# Reading a minibinder interface on a Nocardiaceae DUF4180 protein

The surface covered by the binder is largely helical, edged by loops and a little strand, and mixes aromatic and aliphatic side chains with charged ones. It belongs to a DUF4180 domain-containing protein from Nocardiaceae, and the sequence here may represent just one domain. The structures and every effect on binding described below come from computation, not experiment.

Target sequence: MTTFQPTTKGDELMVYDDTGDPVEALDAIGATWGHEVAAVAIPISRLPPGFLDLSTGVAGEYLQKMVQYKVLIAIVGDISTEVGRSEPLAAFVRESNRGRHVWFVNTVDDVHARVA

Starting minibinder, 92 residues: MEVEVKAFYKKDELINLLKFFKDQIEKKEIPTGDLEEFVDRLKRDVEAYFEKNGKEDEKIEKLLDKLQEAAKEGDQDNVHEALKEIIDFLED

Predicted structure:
Amino acid sequence: MTTFQPTTKGDELMVYDDTGDPVEALDAIGATWGHEVAAVAIPISRLPPGFLDLSTGVAGEYLQKMVQYKVLIAIVGDISTEVGRSEPLAAFVRESNRGRHVWFVNTVDDVHARVA
Amino acid sequence: MEVEVKAFYKKDELINLLKFFKDQIEKKEIPTGDLEEFVDRLKRDVEAYFEKNGKEDEKIEKLLDKLQEAAKEGDQDNVHEALKEIIDFLED
């Protein structure tokens, strides 16, 4: 289930709930069409299995599509355990959060704050 | 892995979705390798609209088959043509 939530700038945040099957990158991208979407907020539970294990290549492939189609993605959820176990993931999260292509945040409210 | 079908589109929302995809095709923004996945999603959205709104029509079914076959073949021009025909059908 997705919703479109207005931002303070007049565009929209596309928000996935945490219930359901993993969301494929191209399906998320296609769902933004016809909307002025500032970002897509996807809970970690809705990402493909292995996403947080960088050695699988799952995140790289997924996020490459988001960059290609110019979709800003915000991955929502507490991943502090995973970050604590993997320096490559920790570095990736830090670098991602400095940019404007992918964000790792704890809550949907955090996404609203960043796009404001 | 199947994408969860969202709430049903209103007719004008469905038309806007199709027009946006057609525009991306015109602008060459969609690599041939991505055509089939996007078209499969669009076909499901059109089918869901007609299922909710009552009438499967043989004409729209043929147009959707044409769209899907064009995408499977990687034929950008025929995908564009089929999209135009589906949009025209919906606007009629």

At the outset, binder Leu17, Phe20 and Phe21 in the first helix, Ile30 in the following loop and Phe38 in the second helix gather around target Trp33. The second helix also meets target Leu26, Asp27, Lys65 and Tyr69. Each candidate is made from the incumbent, the best design so far, and compared with it. All mutations are in the binder.

## 1. Position 17

The binder is altered by changing leucine 17 to methionine. Its predicted grip on the target is thereby tightened.

Leu17 rests against target Trp33, whereas methionine only grazes Trp33 and Gly30. Binder Arg41 also gains contact with target Asp27. A flexible, unbranched side chain may let the helices settle more comfortably, but the contacts do not clearly explain the gain. This candidate becomes the incumbent.

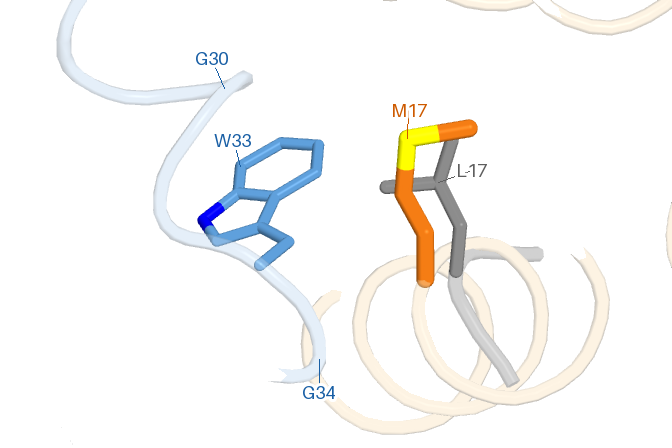
Leucine 17 to methionine near target Gly30, Trp33 and Gly34, with the old side chain gray, the new one orange and target residues blue. The close-ups each come from a single predicted structure, whose polar contacts are dashed; the discussion ignores those that don't recur across predictions.

## 2. Position 45

The aspartate 45 to arginine variant loses predicted affinity.

Asp45, in the second helix, has no lasting contact with the target. Arginine brushes target Gly30 and Ala31, but binder Arg41 loses its hold on those same residues, and binder Ile30 leaves target Trp33. The neighboring arginines may crowd or repel each other. The incumbent stays.

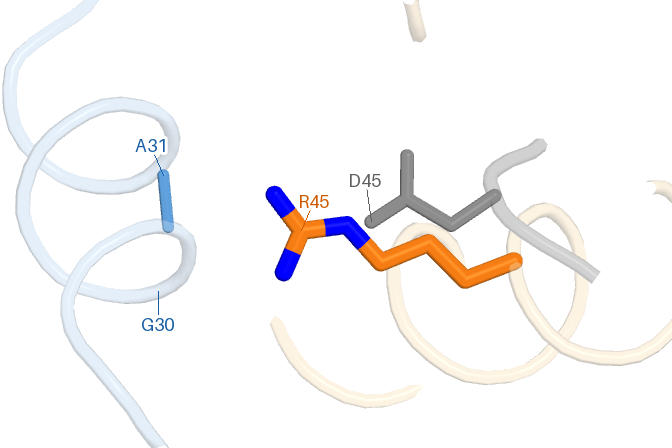
Aspartate 45 to arginine beside target Gly30 and Ala31.

## 3. Position 34

Once aspartate 34 is changed to isoleucine, the predicted interaction is severely undermined.

Asp34, in the second helix, lies against target Leu26 and Tyr69, forms a salt bridge with Lys65 and hydrogen-bonds to Tyr69. Isoleucine can supply neither polar interaction, which probably accounts for the loss. The variant cannot be placed reliably on the target, so its own contacts are unknown. Aspartate is kept.

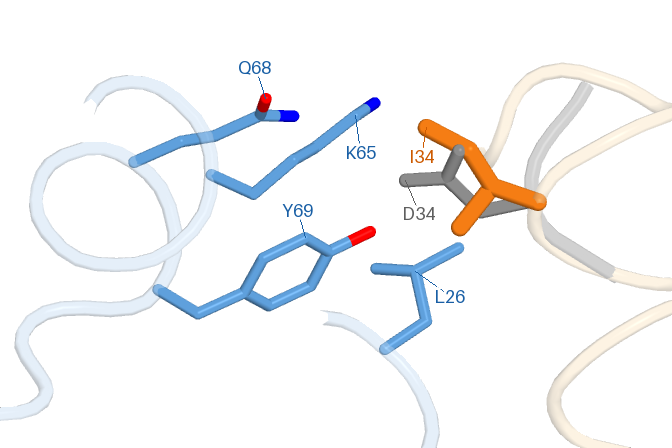
Aspartate 34 to isoleucine, overlaid on the earlier design's pose, with target Leu26, Lys65, Gln68 and Tyr69.

## 4. Positions 31, 37 and 41

Here's the takeaway for proline 31 to aspartate, glutamate 37 to histidine and arginine 41 to valine: predicted binding improves.

In the binder's loop, Pro31 only skims target Gln68 and Tyr69, while Asp31 makes a backbone hydrogen bond to Tyr69, something proline's nitrogen cannot donate. In the second helix, His37 keeps the glutamate's contact with target Leu26, adds Glu24 and Asp27, and hydrogen-bonds to Asp27. Removing a negative charge plausibly suits this acidic patch. Val41 still touches target Asp27 but gives up the arginine's salt bridge to it and the reach to Gly30 and Ala31. The credit cannot be divided, and all three mutations go forward.

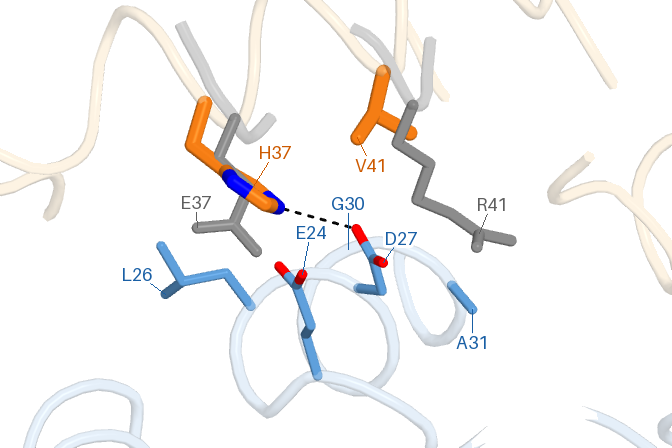
Glutamate 37 to histidine and arginine 41 to valine, with target Glu24, Leu26, Asp27, Gly30 and Ala31.

## 5. Positions 13, 33 and 38

The binder is altered by glutamate 13 to glutamine, glycine 33 to glutamate and phenylalanine 38 to leucine. Its modelled grip stays about as it was.

Gln13, in the first helix, newly grazes target His35, and binder Glu33 forms a salt bridge with target Lys65 where glycine made no contact. Leu38 retains target Leu26, Trp33 and Tyr69 but loses Ile29 and Gly30, the latter now touched by binder Val41. Gains and losses may cancel. None of these mutations is adopted here.

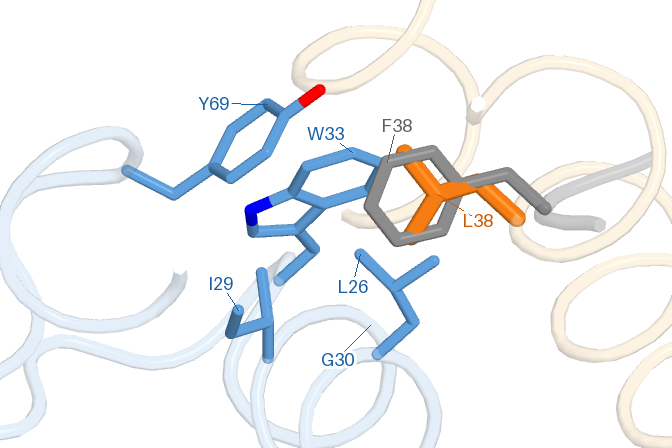
Phenylalanine 38 to leucine among target Leu26, Ile29, Gly30, Trp33 and Tyr69.

## 6. Positions 24 and 33

The variant combining glutamine 24 to leucine with glycine 33 to glutamate gains predicted affinity.

Neither original residue engages the target consistently. Leu24, in the first helix, joins the cluster around target Trp33, whose broad indole ring suits a nonpolar neighbor. Binder Glu33, in the second helix, again pairs with target Lys65. Either or both could contribute, and both enter the incumbent.

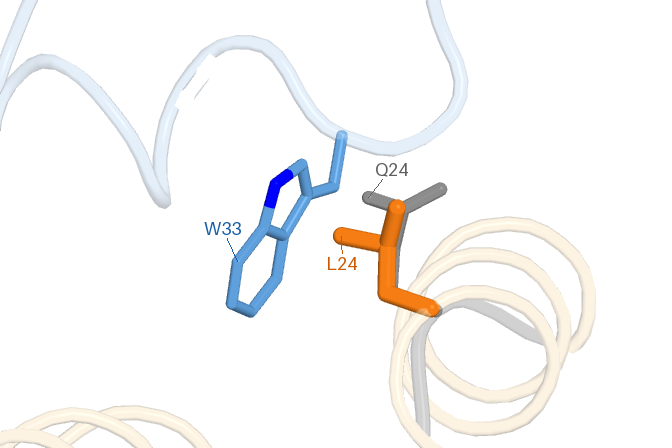
Glutamine 24 to leucine beside target Trp33.

## 7. Positions 3, 31 and 34

Once valine 3 becomes lysine, aspartate 31 glutamate and aspartate 34 arginine, the computed interaction is drastically weakened.

No trustworthy bound arrangement emerges. Binder Val3 has no regular contact to lose, while Asp31 hydrogen-bonds to target Gln68 and, through its backbone, to Tyr69. Position 34 is the leading suspect, since arginine would put a positive charge where aspartate pairs with target Lys65. The other mutations cannot be cleared, however, and all are discarded.

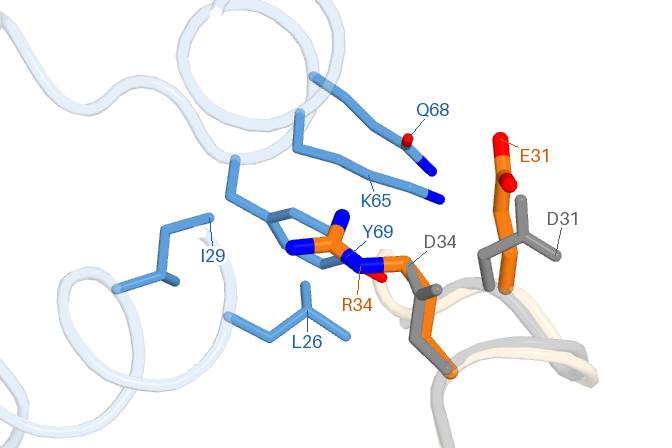
Aspartate 34 to arginine and aspartate 31 to glutamate, overlaid on the earlier design's pose, with target Leu26, Ile29, Lys65, Gln68 and Tyr69.

## 8. Position 20

For phenylalanine 20 to threonine, the takeaway is that binding is predicted to improve.

Both side chains lie against target Trp33 from the first helix, but threonine adds a hydrogen bond to the backbone of target Gly34. Its methyl group and hydroxyl seem well matched to a spot where a ring adjoins exposed backbone. A smaller residue can serve better when it answers both kinds of chemistry. Thr20 joins the incumbent.

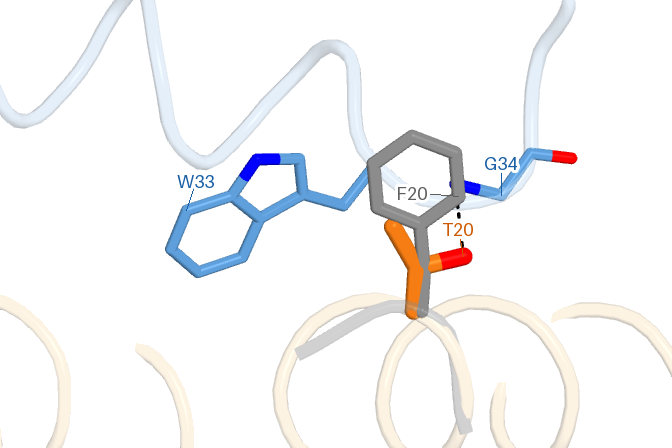
Phenylalanine 20 to threonine with target Trp33 and Gly34.

## 9. Position 33

The binder is altered by changing glutamate 33 to tyrosine. Its expected grip is essentially unchanged.

The salt bridge to target Lys65 disappears, and tyrosine finds no replacement partner. That bridge therefore seems dispensable, perhaps because binder Asp34 already pairs with the lysine. This points, indirectly, to Leu24 as the more useful mutation in candidate 6. Glu33 remains.

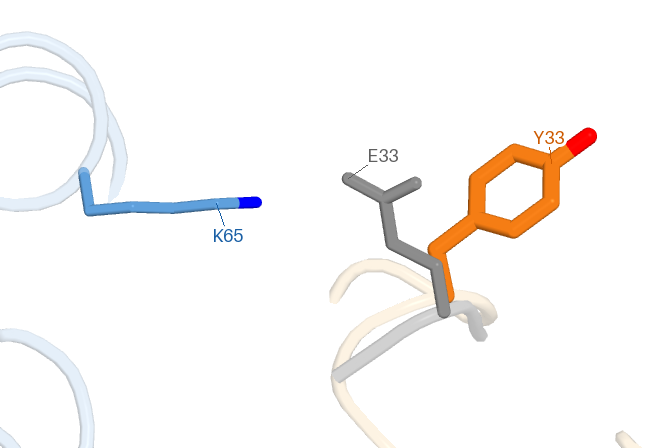
Glutamate 33 to tyrosine near target Lys65.

## 10. Position 38

The phenylalanine 38 to leucine variant loses computed affinity.

Phe38 spans target Leu26, Ile29, Trp33 and Tyr69, and the smaller leucine falls short of Ile29. Binder His37 gains contact and a hydrogen bond with target Glu24, and Val41 touches target Asp27, without making up the difference. The ring probably fills this hydrophobic site better. In candidate 5, the accompanying mutations or the different background may have masked that cost. Phenylalanine stays.

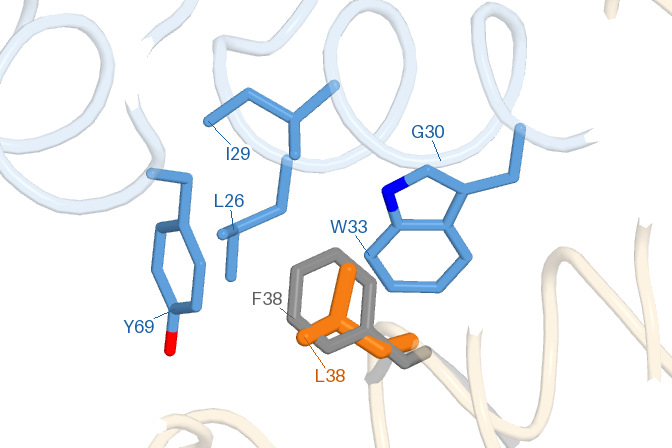
Phenylalanine 38 to leucine with target Leu26, Ile29, Gly30, Trp33 and Tyr69.

## 11. Position 34

Once aspartate 34 is changed to threonine, the modelled interaction is badly undermined.

Again the binder has no dependable placement. Threonine is small and polar, but it cannot form the salt bridge with target Lys65, and its branched shape may not preserve the bond to Tyr69. Isoleucine, arginine and threonine all lack the carboxylate, which suggests that this group anchors the interface. Asp34 is retained.

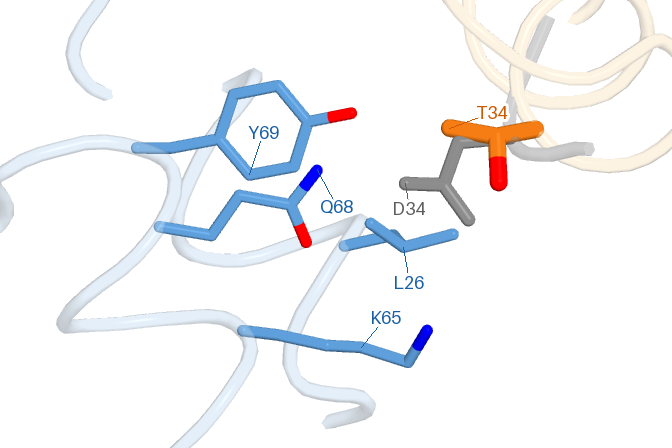
Aspartate 34 to threonine, overlaid on the earlier design's pose, with target Leu26, Lys65, Gln68 and Tyr69.

## 12. Position 2

Here's the takeaway for glutamate 2 to leucine: predicted binding holds steady.

Neither residue maintains contact with the target in this comparison. Position 2 lies in the binder's N-terminal loop, where the side chain's chemistry apparently matters little. The incumbent is unchanged.

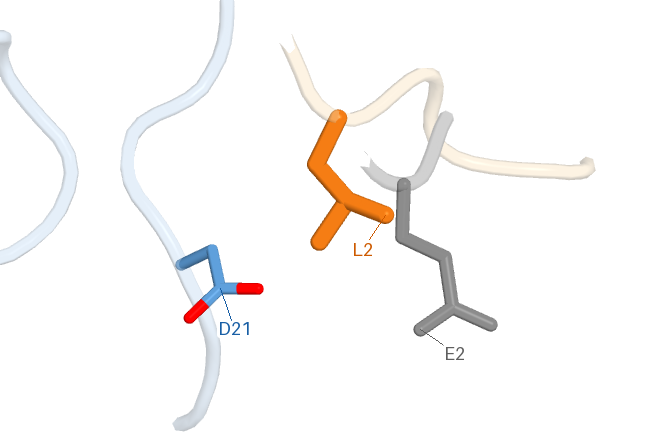
Glutamate 2 to leucine, shown with target Asp21.

## 13. Positions 3 and 29

The binder is altered by valine 3 to alanine and glutamate 29 to aspartate. Its predicted grip remains much the same.

Loop position 3 stays clear of the target, and the shorter Asp29 loses the glutamate's faint contact with target Tyr69 and Lys70. The binder also repositions. Its Leu24 and Lys28 meet target Tyr69, and Lys28 hydrogen-bonds to the backbone of target Gln68. In exchange, binder Ile30 leaves target Trp33 and Asp31 loses its bonds to target Gln68 and Tyr69. The trade appears even, and neither mutation is kept.

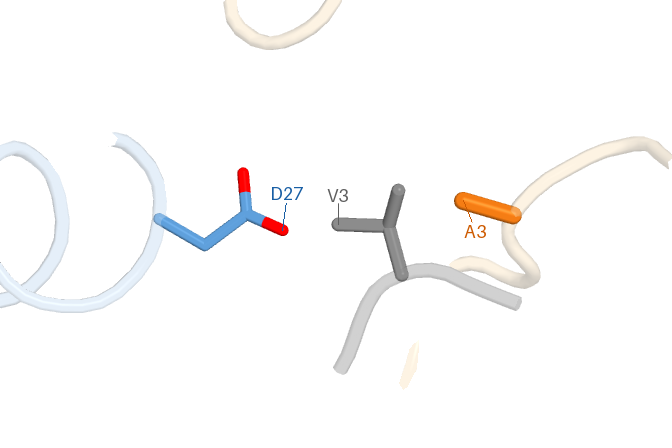
Valine 3 to alanine, shown with target Asp27.

## 14. Positions 6, 17 and 37

The variant with lysine 6 to isoleucine, methionine 17 to aspartate and histidine 37 to lysine loses a great deal of predicted affinity.

Loop position 6 makes no persistent contact either way. The binder adopts a different placement, with Asp17 meeting target Leu26 and Lys65 instead of Trp33. Lys37 loses the histidine's contact with target Leu26 and its hydrogen bond to Asp27, and binder Thr20 no longer bonds to target Gly34. A charge in the nonpolar cluster is a plausible cause, though no mutation is isolated. The new salt bridge between Asp17 and target Lys65 does not rescue the candidate, and the incumbent stands.

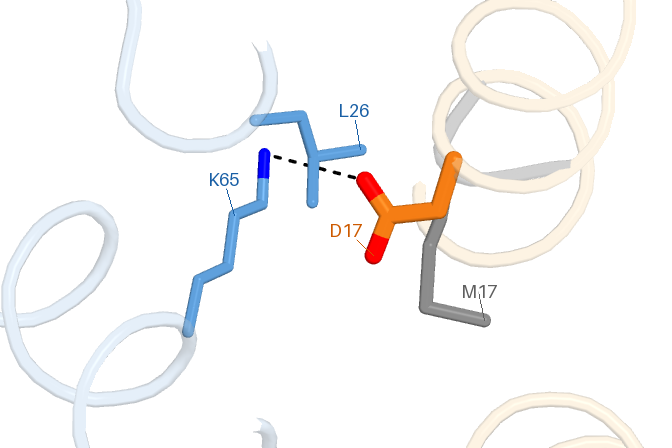
Methionine 17 to aspartate with target Leu26 and Lys65, the old binder overlaid on the new pose.

## 15. Position 45

Once aspartate 45 is changed to arginine in the present incumbent, the predicted interaction is preserved.

Arginine just reaches target Ala31, where aspartate makes no contact. The penalty of candidate 2 is absent, possibly because binder position 41 now holds valine rather than a competing arginine, although other positions have changed too. Asp45 stays.

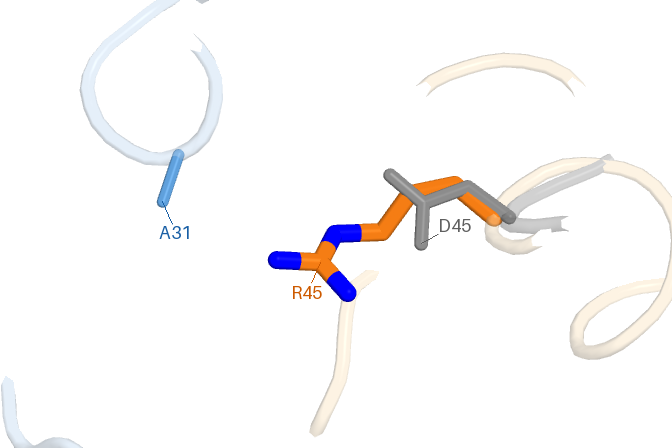
Aspartate 45 to arginine near target Ala31.

## 16. Positions 16 and 31

The takeaway for asparagine 16 to lysine with aspartate 31 to leucine is that modelled binding improves.

In the first helix, either residue at 16 only skims target Gly34. Leu31 trades the aspartate's hydrogen bond to target Gln68 for packing against it, while keeping the backbone bond to Tyr69. Binder Ile30 gains contact with target Tyr69, and Asp34 lies closer against target Lys65. The loop seems to seat more snugly, though neither mutation is tested alone. Both are adopted.

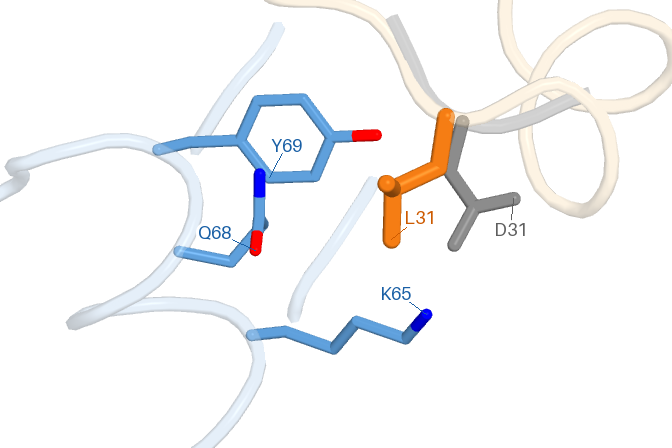
Aspartate 31 to leucine with target Lys65, Gln68 and Tyr69.

## The resulting design

Candidate 16 is the best overall, with a confidently modelled interface and predicted binding far better than at the start. It differs from the starting binder at Lys16, Met17, Thr20, Leu24, Leu31, Glu33, His37 and Val41.

Final sequence: MEVEVKAFYKKDELIKMLKTFKDLIEKKEILTEDLEHFVDVLKRDVEAYFEKNGKEDEKIEKLLDKLQEAAKEGDQDNVHEALKEIIDFLED

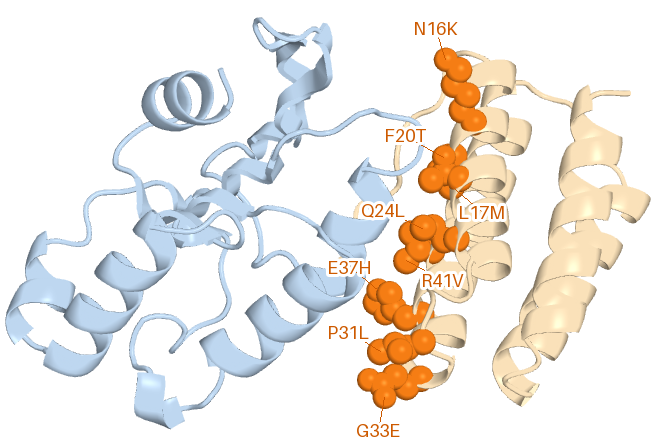
The whole final complex, with the target pale blue, the binder pale orange and side chains that differ from the start as orange spheres.

## What this target asks of a binder

The predictions favor a nonpolar cradle for target Trp33, built from binder Met17, Phe21, Leu24, Ile30 and Phe38. Position 38 does better with an aromatic ring that reaches target Ile29 than with leucine. At the cradle's edge, threonine at 20 both touches the tryptophan and bonds to the backbone of target Gly34.

They most strongly favor keeping aspartate at binder position 34, where it engages target Lys65 and Tyr69. Histidine at 37 beside target Leu26 and Asp27, and leucine at 31 against target Gln68 with its backbone bonded to Tyr69, also appear suitable, though each arrives alongside other mutations. Binder positions 2 and 33 tolerate the single substitutions tried.

The changes to avoid, on these predictions, are removing the carboxylate at 34 and shrinking 38, and more tentatively placing a charge at 17 or arginines at both 41 and 45.